A binder at this site had to cover a largely helical surface where aliphatic and aromatic side chains lay among hydroxyls, amides and charges. Burying the oily groups can pay for association, but any polar group that loses its water needs a new partner. The target was a sequence annotated as angiotensin-converting enzyme 2 from Pentapetalae, possibly a single domain, and the binder was a 92-residue minibinder. All structures were computed, and every verdict on binding is a prediction of interface quality that no experiment supports.

Target sequence: MGESSTSYIRMVQRLIEECIIFKMSKEECMEALSNHANIQPIITSTVWKELEKENKEFFEAYAKSREERGSELETRQGIQKLLLDSFKKDTATSDAYCDNN

Starting binder: SSSPLSPEDFIEELRRFREENENNPEARRAELKVALLAIMAMMDDDAKAIFREAAEDLEVDIETLVEILMDYDVSEETAKELVEIFFEMARQ

In silico complex, binder last:
């Protein structure tokens, strides 16, 4: 897989991590990224599954937390660790960050 | 920033991602390659065999390949682009 494909996957992964901050399910994430970013749902589901493989305990807890609704326990720590483990450094992709309020 | 994004800010970010990809042909091509590889990894053995025969013979009915790809939640237009990418990759 070429460097452009790897860069594209990293961008999708970042968007998925933001969906997780909003407590979205895989299916909700697939729909939102398709509707608003024109990302093929198969790509989103594939990247989500790869994240699950690398972070099984987090995603198991995340799925249970969503089903029980509103569990505010230590889910935040798991999300922070997932985000920190995404890249070591040099993950400064161009200006894809758009949190400008 | 520890401040949570609003849903509106996130949707605007997604729209900017779309615009950047629409203005970048290499990004579109990368998206198509990733989609194709993801779909082929999920195909059953019968569909994989059809694609292997197409790569070897090049006389397989293009509409058949498109129909198979459309089972994976892509539009007909996208499926046609994926078939083009498939043959480009098969020649490498």
């Amino acid at each position: 897989m070429g460097e452009s494909s790897t860069s594209y996957i990293r961008m999708v992964q970042r968007l998925i991590e933001e969906c997780i901050i909003f407590k979205m399910s895989k299916e909700e994430c697939m729909e939102a990224l398709s509707n608003h970013a024109n990302i093929q749902p198969i790509i989103t589901s594939t990247v989500w599954k790869e994240l699950e493989k690398e972070n099984k305990e987090f995603f198991e807890a995340y799925a249970k937390s969503r089903e029980e609704r509103g569990s505010e326990l230590e889910t935040r720590q798991g999300i922070q660790k997932l985000l920190l483990d995404s890249f070591k450094k040099d993950t400064a992709t161009s200006d894809a960050y758009c949190d400008n309020n | 920033s520890s401040s949570p994004l609003s849903p509106e800010d996130f949707i605007e970010e997604l729209r900017r991602f779309r615009e950047e990809n629409e203005n970048n042909p290499e990004a579109r091509r990368a998206e198509l390659k990733v989609a194709l590889l993801a779909i082929m990894a999920m195909m059953d053995d019968d569909a994989k065999a059809i694609f292997r025969e197409a790569a070897e013979d090049l006389e397989v009915d293009i509409e058949t390949l498109v129909e198979i790809l459309m089972d994976y939640d892509v539009s007909e237009e996208t499926a046609k682009e994926l078939v083009e990418i498939f043959f480009e990759m098969a020649r490498q």

In the starting model, the binder's first helix laid F10, L14 and F17 across a stretch of target that included Y8, L15, F22 and L33. Its second helix placed V34, A38 and M42 along target I9, I43, T46 and I42. A script chose the mutations, all of them in the binder, and each variant was built on and compared with the template, the best design up to that point.

E31L was predicted to bind far worse. Binder E31, in the second helix, had rested against target Y8, and with leucine there the model found no reliable docking arrangement. Leucine can cover an aromatic ring but cannot accept a hydrogen bond from a tyrosine hydroxyl, so the position may have needed its polar tip.

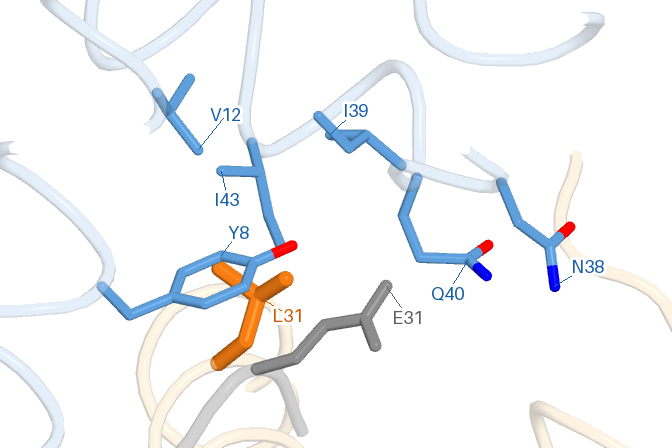
E31L near target Y8, Q40 and I43, with the old side chain in gray, the new one in orange and target residues in blue. Here and below, any dashes link polar atoms that lie close in one sampled model; the text goes by what most predictions agree on, which may be fewer bonds.

R16L+D73E left predicted binding about the same. Binder position 16 had no lasting contact with the target as either residue, and loop position 73 only grazed target Q40 and P41 with either acid. New contacts from binder P4 to target F22 and binder P7 to target I79 brought no evident benefit, and the template was retained.

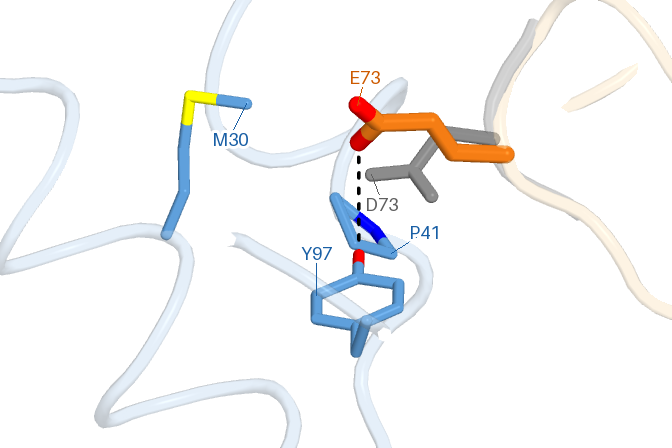
D73E with target M30, P41 and Y97.

With R18E+E20Q, predicted binding was much weaker. Binder R18 had lain against target A37 and N38, whereas E20 had no regular partner, and the variant could not be placed with confidence. Shortening position 18 and reversing its charge was the likelier cause, although the two mutations were not separated.

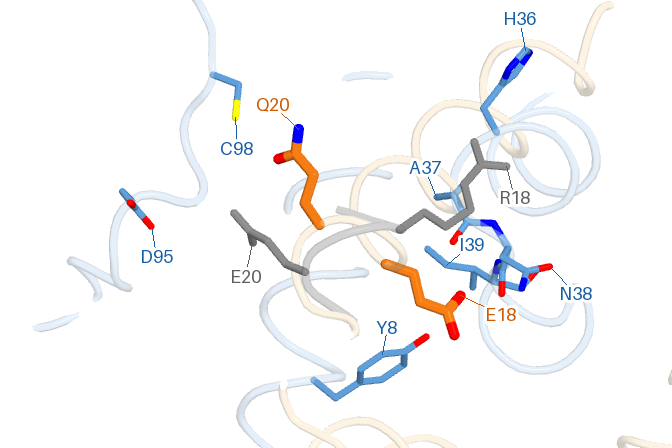
R18E+E20Q with target H36, A37, N38 and I39.

L14G+R28A was predicted to destabilize the complex severely. Binder L14 had nestled among target L15, L33, H36 and A37, while R28 only brushed target Q40. No dependable pose remained. Glycine would empty that largely hydrophobic niche and could loosen the first helix, making L14G the stronger suspect of the pair.

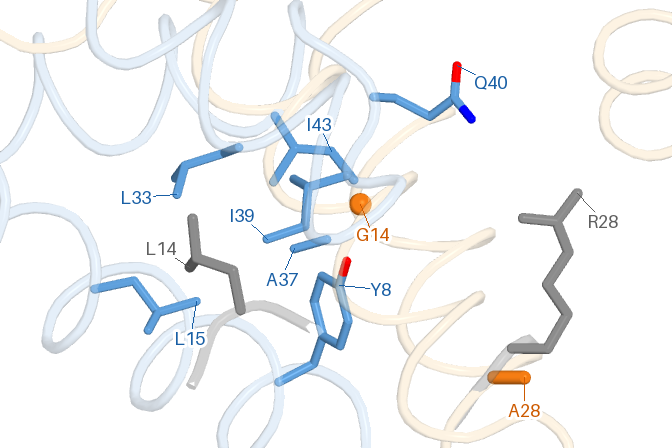
L14G+R28A with target L15, L33, A37 and Q40.

E13R+I39A gave a large predicted loss. Binder E13 had sat near the like-charged target E18, and arginine turned this into a salt bridge while also leaning on target L15. In the second helix, however, alanine scarcely reached target I42, which binder I39 had covered, and the pose shifted. The lost hydrophobic contact may have outweighed the new ion pair, but neither mutation was tried alone.

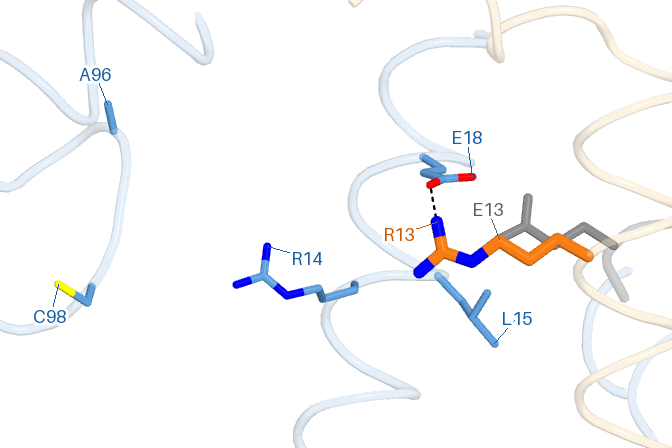
E13R with target R14, L15 and E18.

M42N was predicted to bind better and became the template. Methionine had simply lain against target I42. Asparagine kept that contact and added hydrogen bonds to target T46 and K49, suggesting that a short amide suited this border between oily and polar surface. Elsewhere, binder E22 gained a hydrogen bond to target N38, and binder A38 settled against target I42.

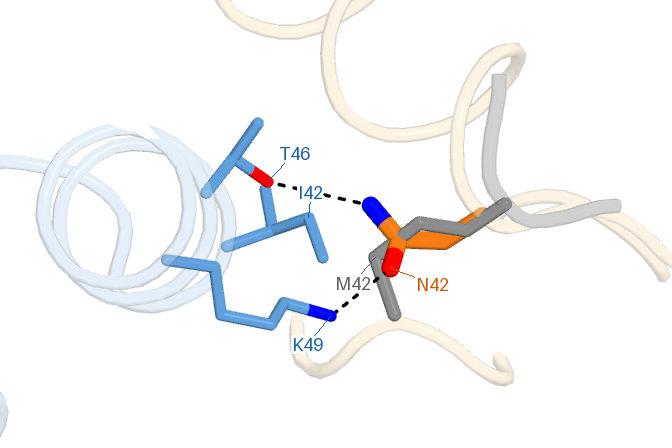
M42N with target I42, T46 and K49.

For D73G+T78I, predicted binding was stronger, and both mutations were carried forward. Binder position 73, in a loop, lost its faint contact with target P41 but still skimmed target Q40, as did position 78 in the fifth helix before and after. These contacts did not explain the gain. Glycine might have eased the loop's geometry, or isoleucine might have improved the binder's own packing.

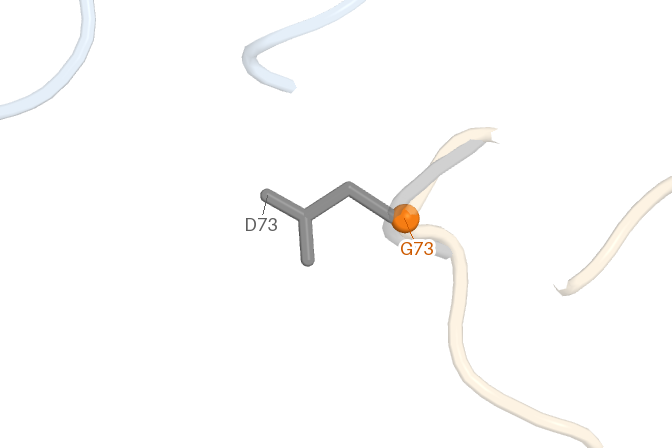
D73G, with no target residue near enough to be drawn.

P4W+I11T was predicted to bind much worse. Binder P4 had no persistent target contact in the template, while I11 had pressed against target H36. The variant yielded no trustworthy pose. Threonine would offer the histidine less nonpolar surface, and a bulky tryptophan could have disturbed the N-terminal loop, so either might have been responsible.

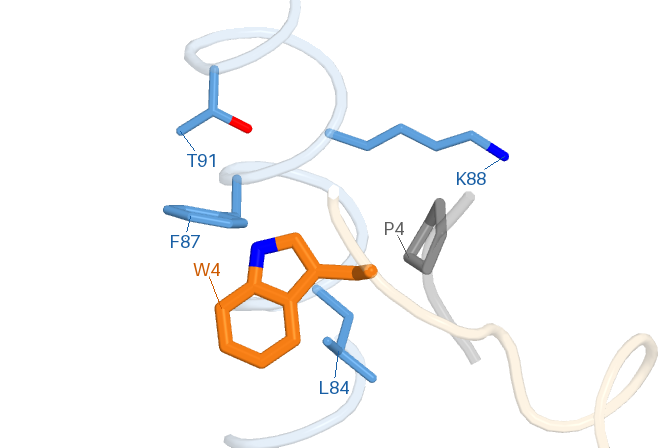
P4W with target L84, F87, K88 and T91.

S6F+E31W brought a steep predicted loss. Binder S6, in the same loop, had only grazed target F22, and E31 had been in contact with target Y8. Although each mutation put an aromatic ring near another, no convincing complex emerged. Losing the carboxylate at position 31 was a plausible cause, as with E31L, though added bulk at either position could have contributed.

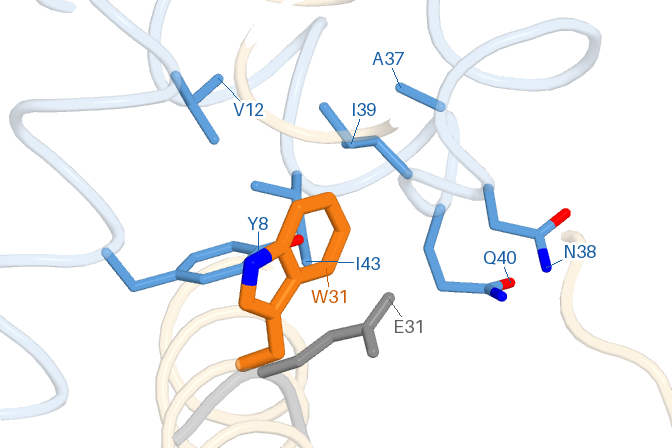
E31W with target Y8, N38, Q40 and I43.

A38D was predicted to destabilize the complex greatly. The methyl group of binder A38 had fitted against target I42 and T46, and with aspartate the binder had no well-defined placement. A larger, charged group probably could neither fit this close approach between helices nor stay hydrated there.

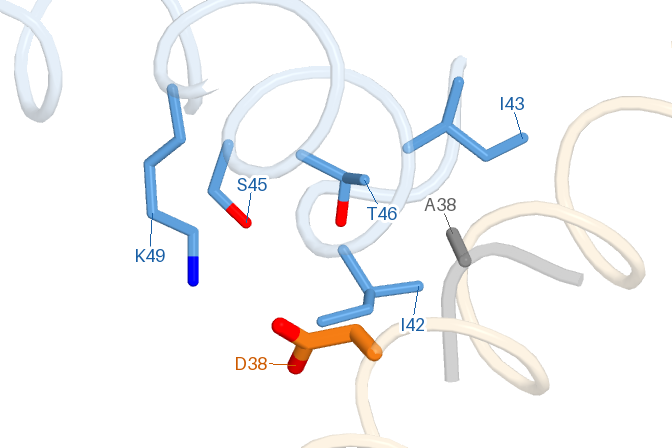
A38D with target I42, I43, T46 and K49.

Predicted binding was far weaker for V34I+N42Q. Isoleucine at binder position 34 met the same target residues as valine: S5, Y8, I9 and I43. Glutamine at 42 lost the hydrogen bonds to target T46 and K49 and made only glancing contacts. Binder Y72 also left target I42, while binder A30 gained target S5. The longer amide appeared to overshoot its partners, although crowding by isoleucine could not be excluded.

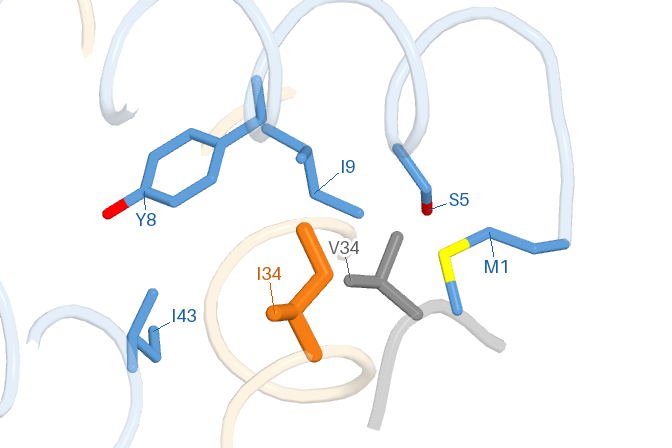
V34I with target S5, Y8, I9 and I43.

A41S made no appreciable difference to predicted binding and was not kept. Binder A41 had no consistent target contact, and serine just reached target T46. This position on the flank of the second helix seemed to accept a small hydroxyl without profiting from it.

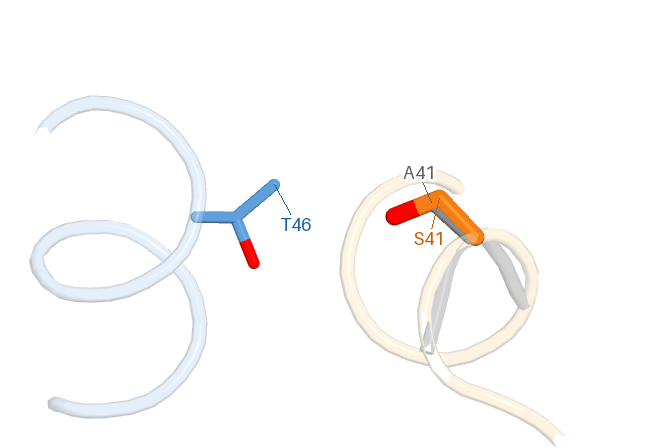
A41S with target T46.

E31I+L37V was predicted to bind far worse. In the template, binder E31 met target Y8 and binder L37 met target M1, whereas the variant had no credible pose. This was another hydrophobic replacement of the glutamate, but it also put two β-branched residues into the second helix, which may have weakened the helix itself.

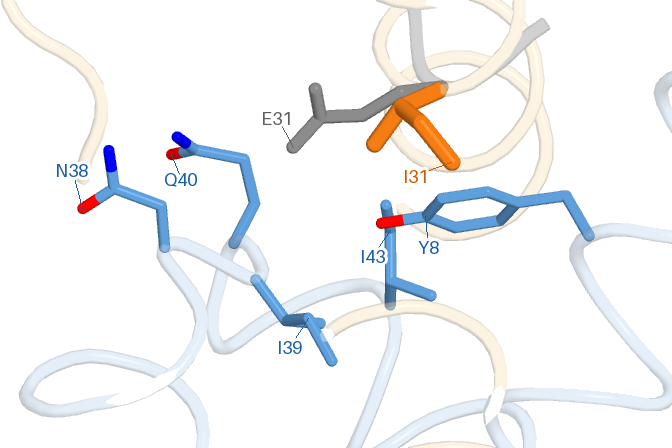
E31I with target Y8, I39, Q40 and I43.

N21V+K33E produced a predicted gain and became the template. Binder K33 had only skimmed target S5, whereas glutamate formed a hydrogen bond with it. Valine at binder position 21 lightly touched target Y8, where asparagine had made no regular contact, and binder A38 picked up target I43. A carboxylate is a good partner for a serine hydroxyl, but the credit could not be divided between the mutations.

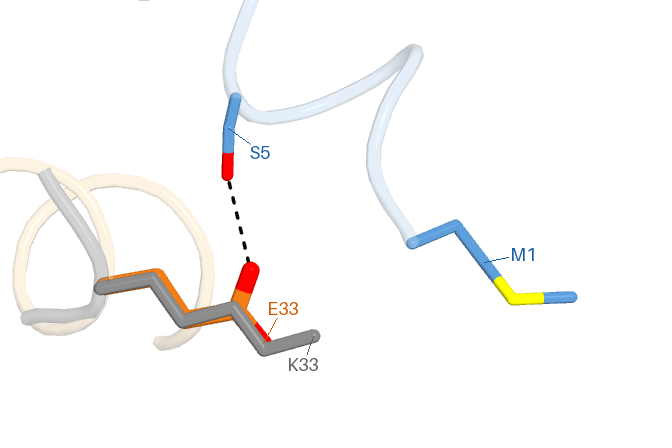
K33E with target M1 and S5.

With P7S+Y72W, predicted binding was essentially unchanged, so the template stayed. Serine at binder position 7 gave up most of proline's contact with target F22, while tryptophan at 72 lay on target I42 as tyrosine had. Binder E26 gained target S4, and binder A38 lost target I43. Either both positions were tolerant or small effects cancelled.

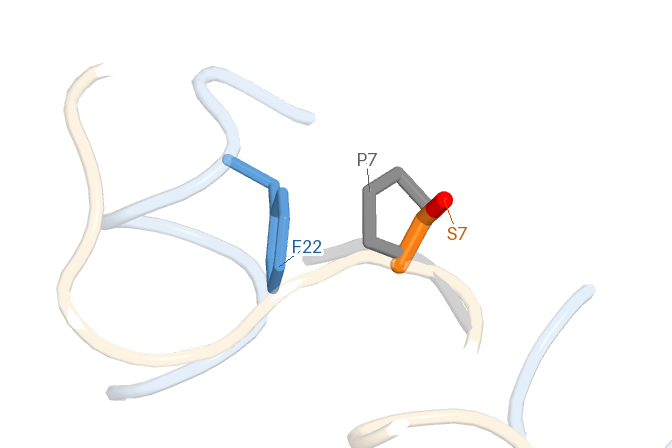
P7S with target F22.

E33D was predicted to bind about as well as the template and was not adopted. The shorter acid lost the hydrogen bond to target S5, retaining only a faint contact, and binder A38 again lost target I43. Neither interaction therefore seemed essential. The earlier gain may have owed more to replacing lysine with an acid, or to N21V.

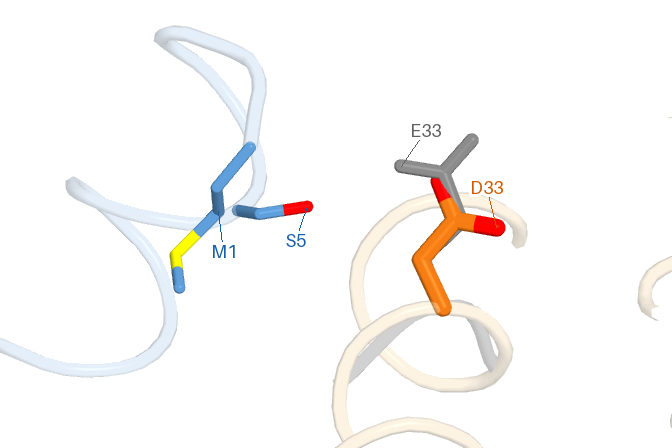
E33D with target M1 and S5.

P7A+F10K was predicted to bind worse. Alanine at binder position 7 hardly touched target F22, on which proline had rested. Binder F10 had covered target E18, C19 and F22; lysine lost C19, kept the others and formed a salt bridge with E18. The contact between binder A38 and target I43 also lapsed. Since serine had been tolerated at 7, placing a charge on this partly hydrophobic patch was the more probable cause, though it was not isolated.

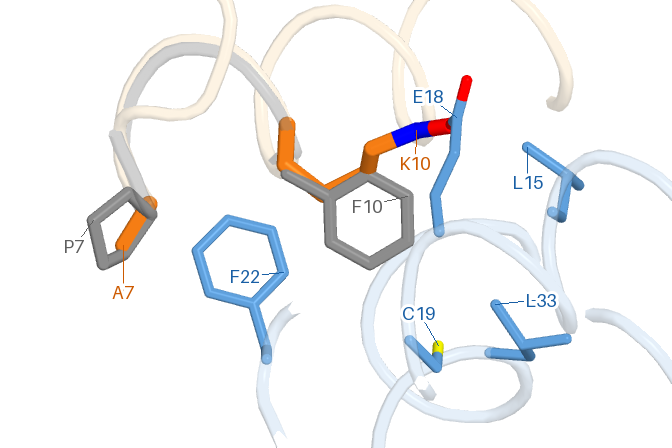
F10K+P7A with target L15, E18, C19 and F22.

F10L was neutral for predicted binding and was not retained. Leucine kept phenylalanine's contact with target F22 but no longer reached target E18 or C19. Binder position 10 thus appeared to need nonpolar character more than an aromatic ring.

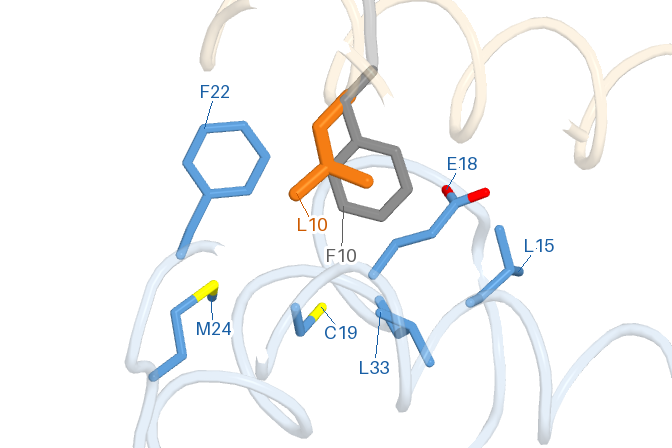
F10L with target E18, C19, F22 and L33.

The best design overall was the template established by N21V+K33E, which carried N21V+K33E+M42N+D73G+T78I relative to the start. It was predicted to bind far better than the starting binder, and its interface was modelled with confidence.

Final binder: SSSPLSPEDFIEELRRFREEVENNPEARRAELEVALLAIMANMDDDAKAIFREAAEDLEVDIETLVEILMDYGVSEEIAKELVEIFFEMARQ

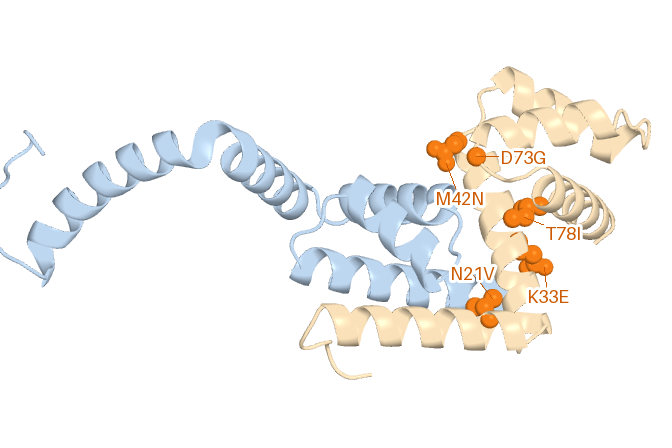
The whole final complex, with the target in pale blue, the binder in pale orange and side chains that differ from the start as orange spheres.

The predictions favored a binder whose first two helices covered the target's hydrophobic surface and set well-sized polar groups along its edges. On the first helix, that meant phenylalanine or leucine at 10 against target F22, with I11 on target H36, L14 among target L15, L33 and A37, and R18 beside target N38. The evidence for the last three came only from paired mutations. Binder F17 also covered target Y8, M11, L15 and I39, but was never varied.

On the second helix, the predictions favored a small, uncharged residue at 38 and asparagine at 42, within reach of target T46 and K49. Glutamate was preferred at 31, where it hydrogen-bonded to target Y8 in the final model. Binder V34 and I39 supplied the nonpolar packing on target I43 and I42, respectively, and either acid served at 33 near target S5. Valine at 21, glycine at 73 and isoleucine at 78 came with predicted gains, though their individual contributions were unresolved.

The changes to avoid, by these predictions, were hydrophobic replacements at 31 and aspartate at 38, and probably also lengthening the amide at 42, reversing the charge at 18 or trimming the side chains at 11, 14 and 39. Neither variant that gained a salt bridge to target E18 while giving up hydrophobic contact was predicted to benefit from the trade.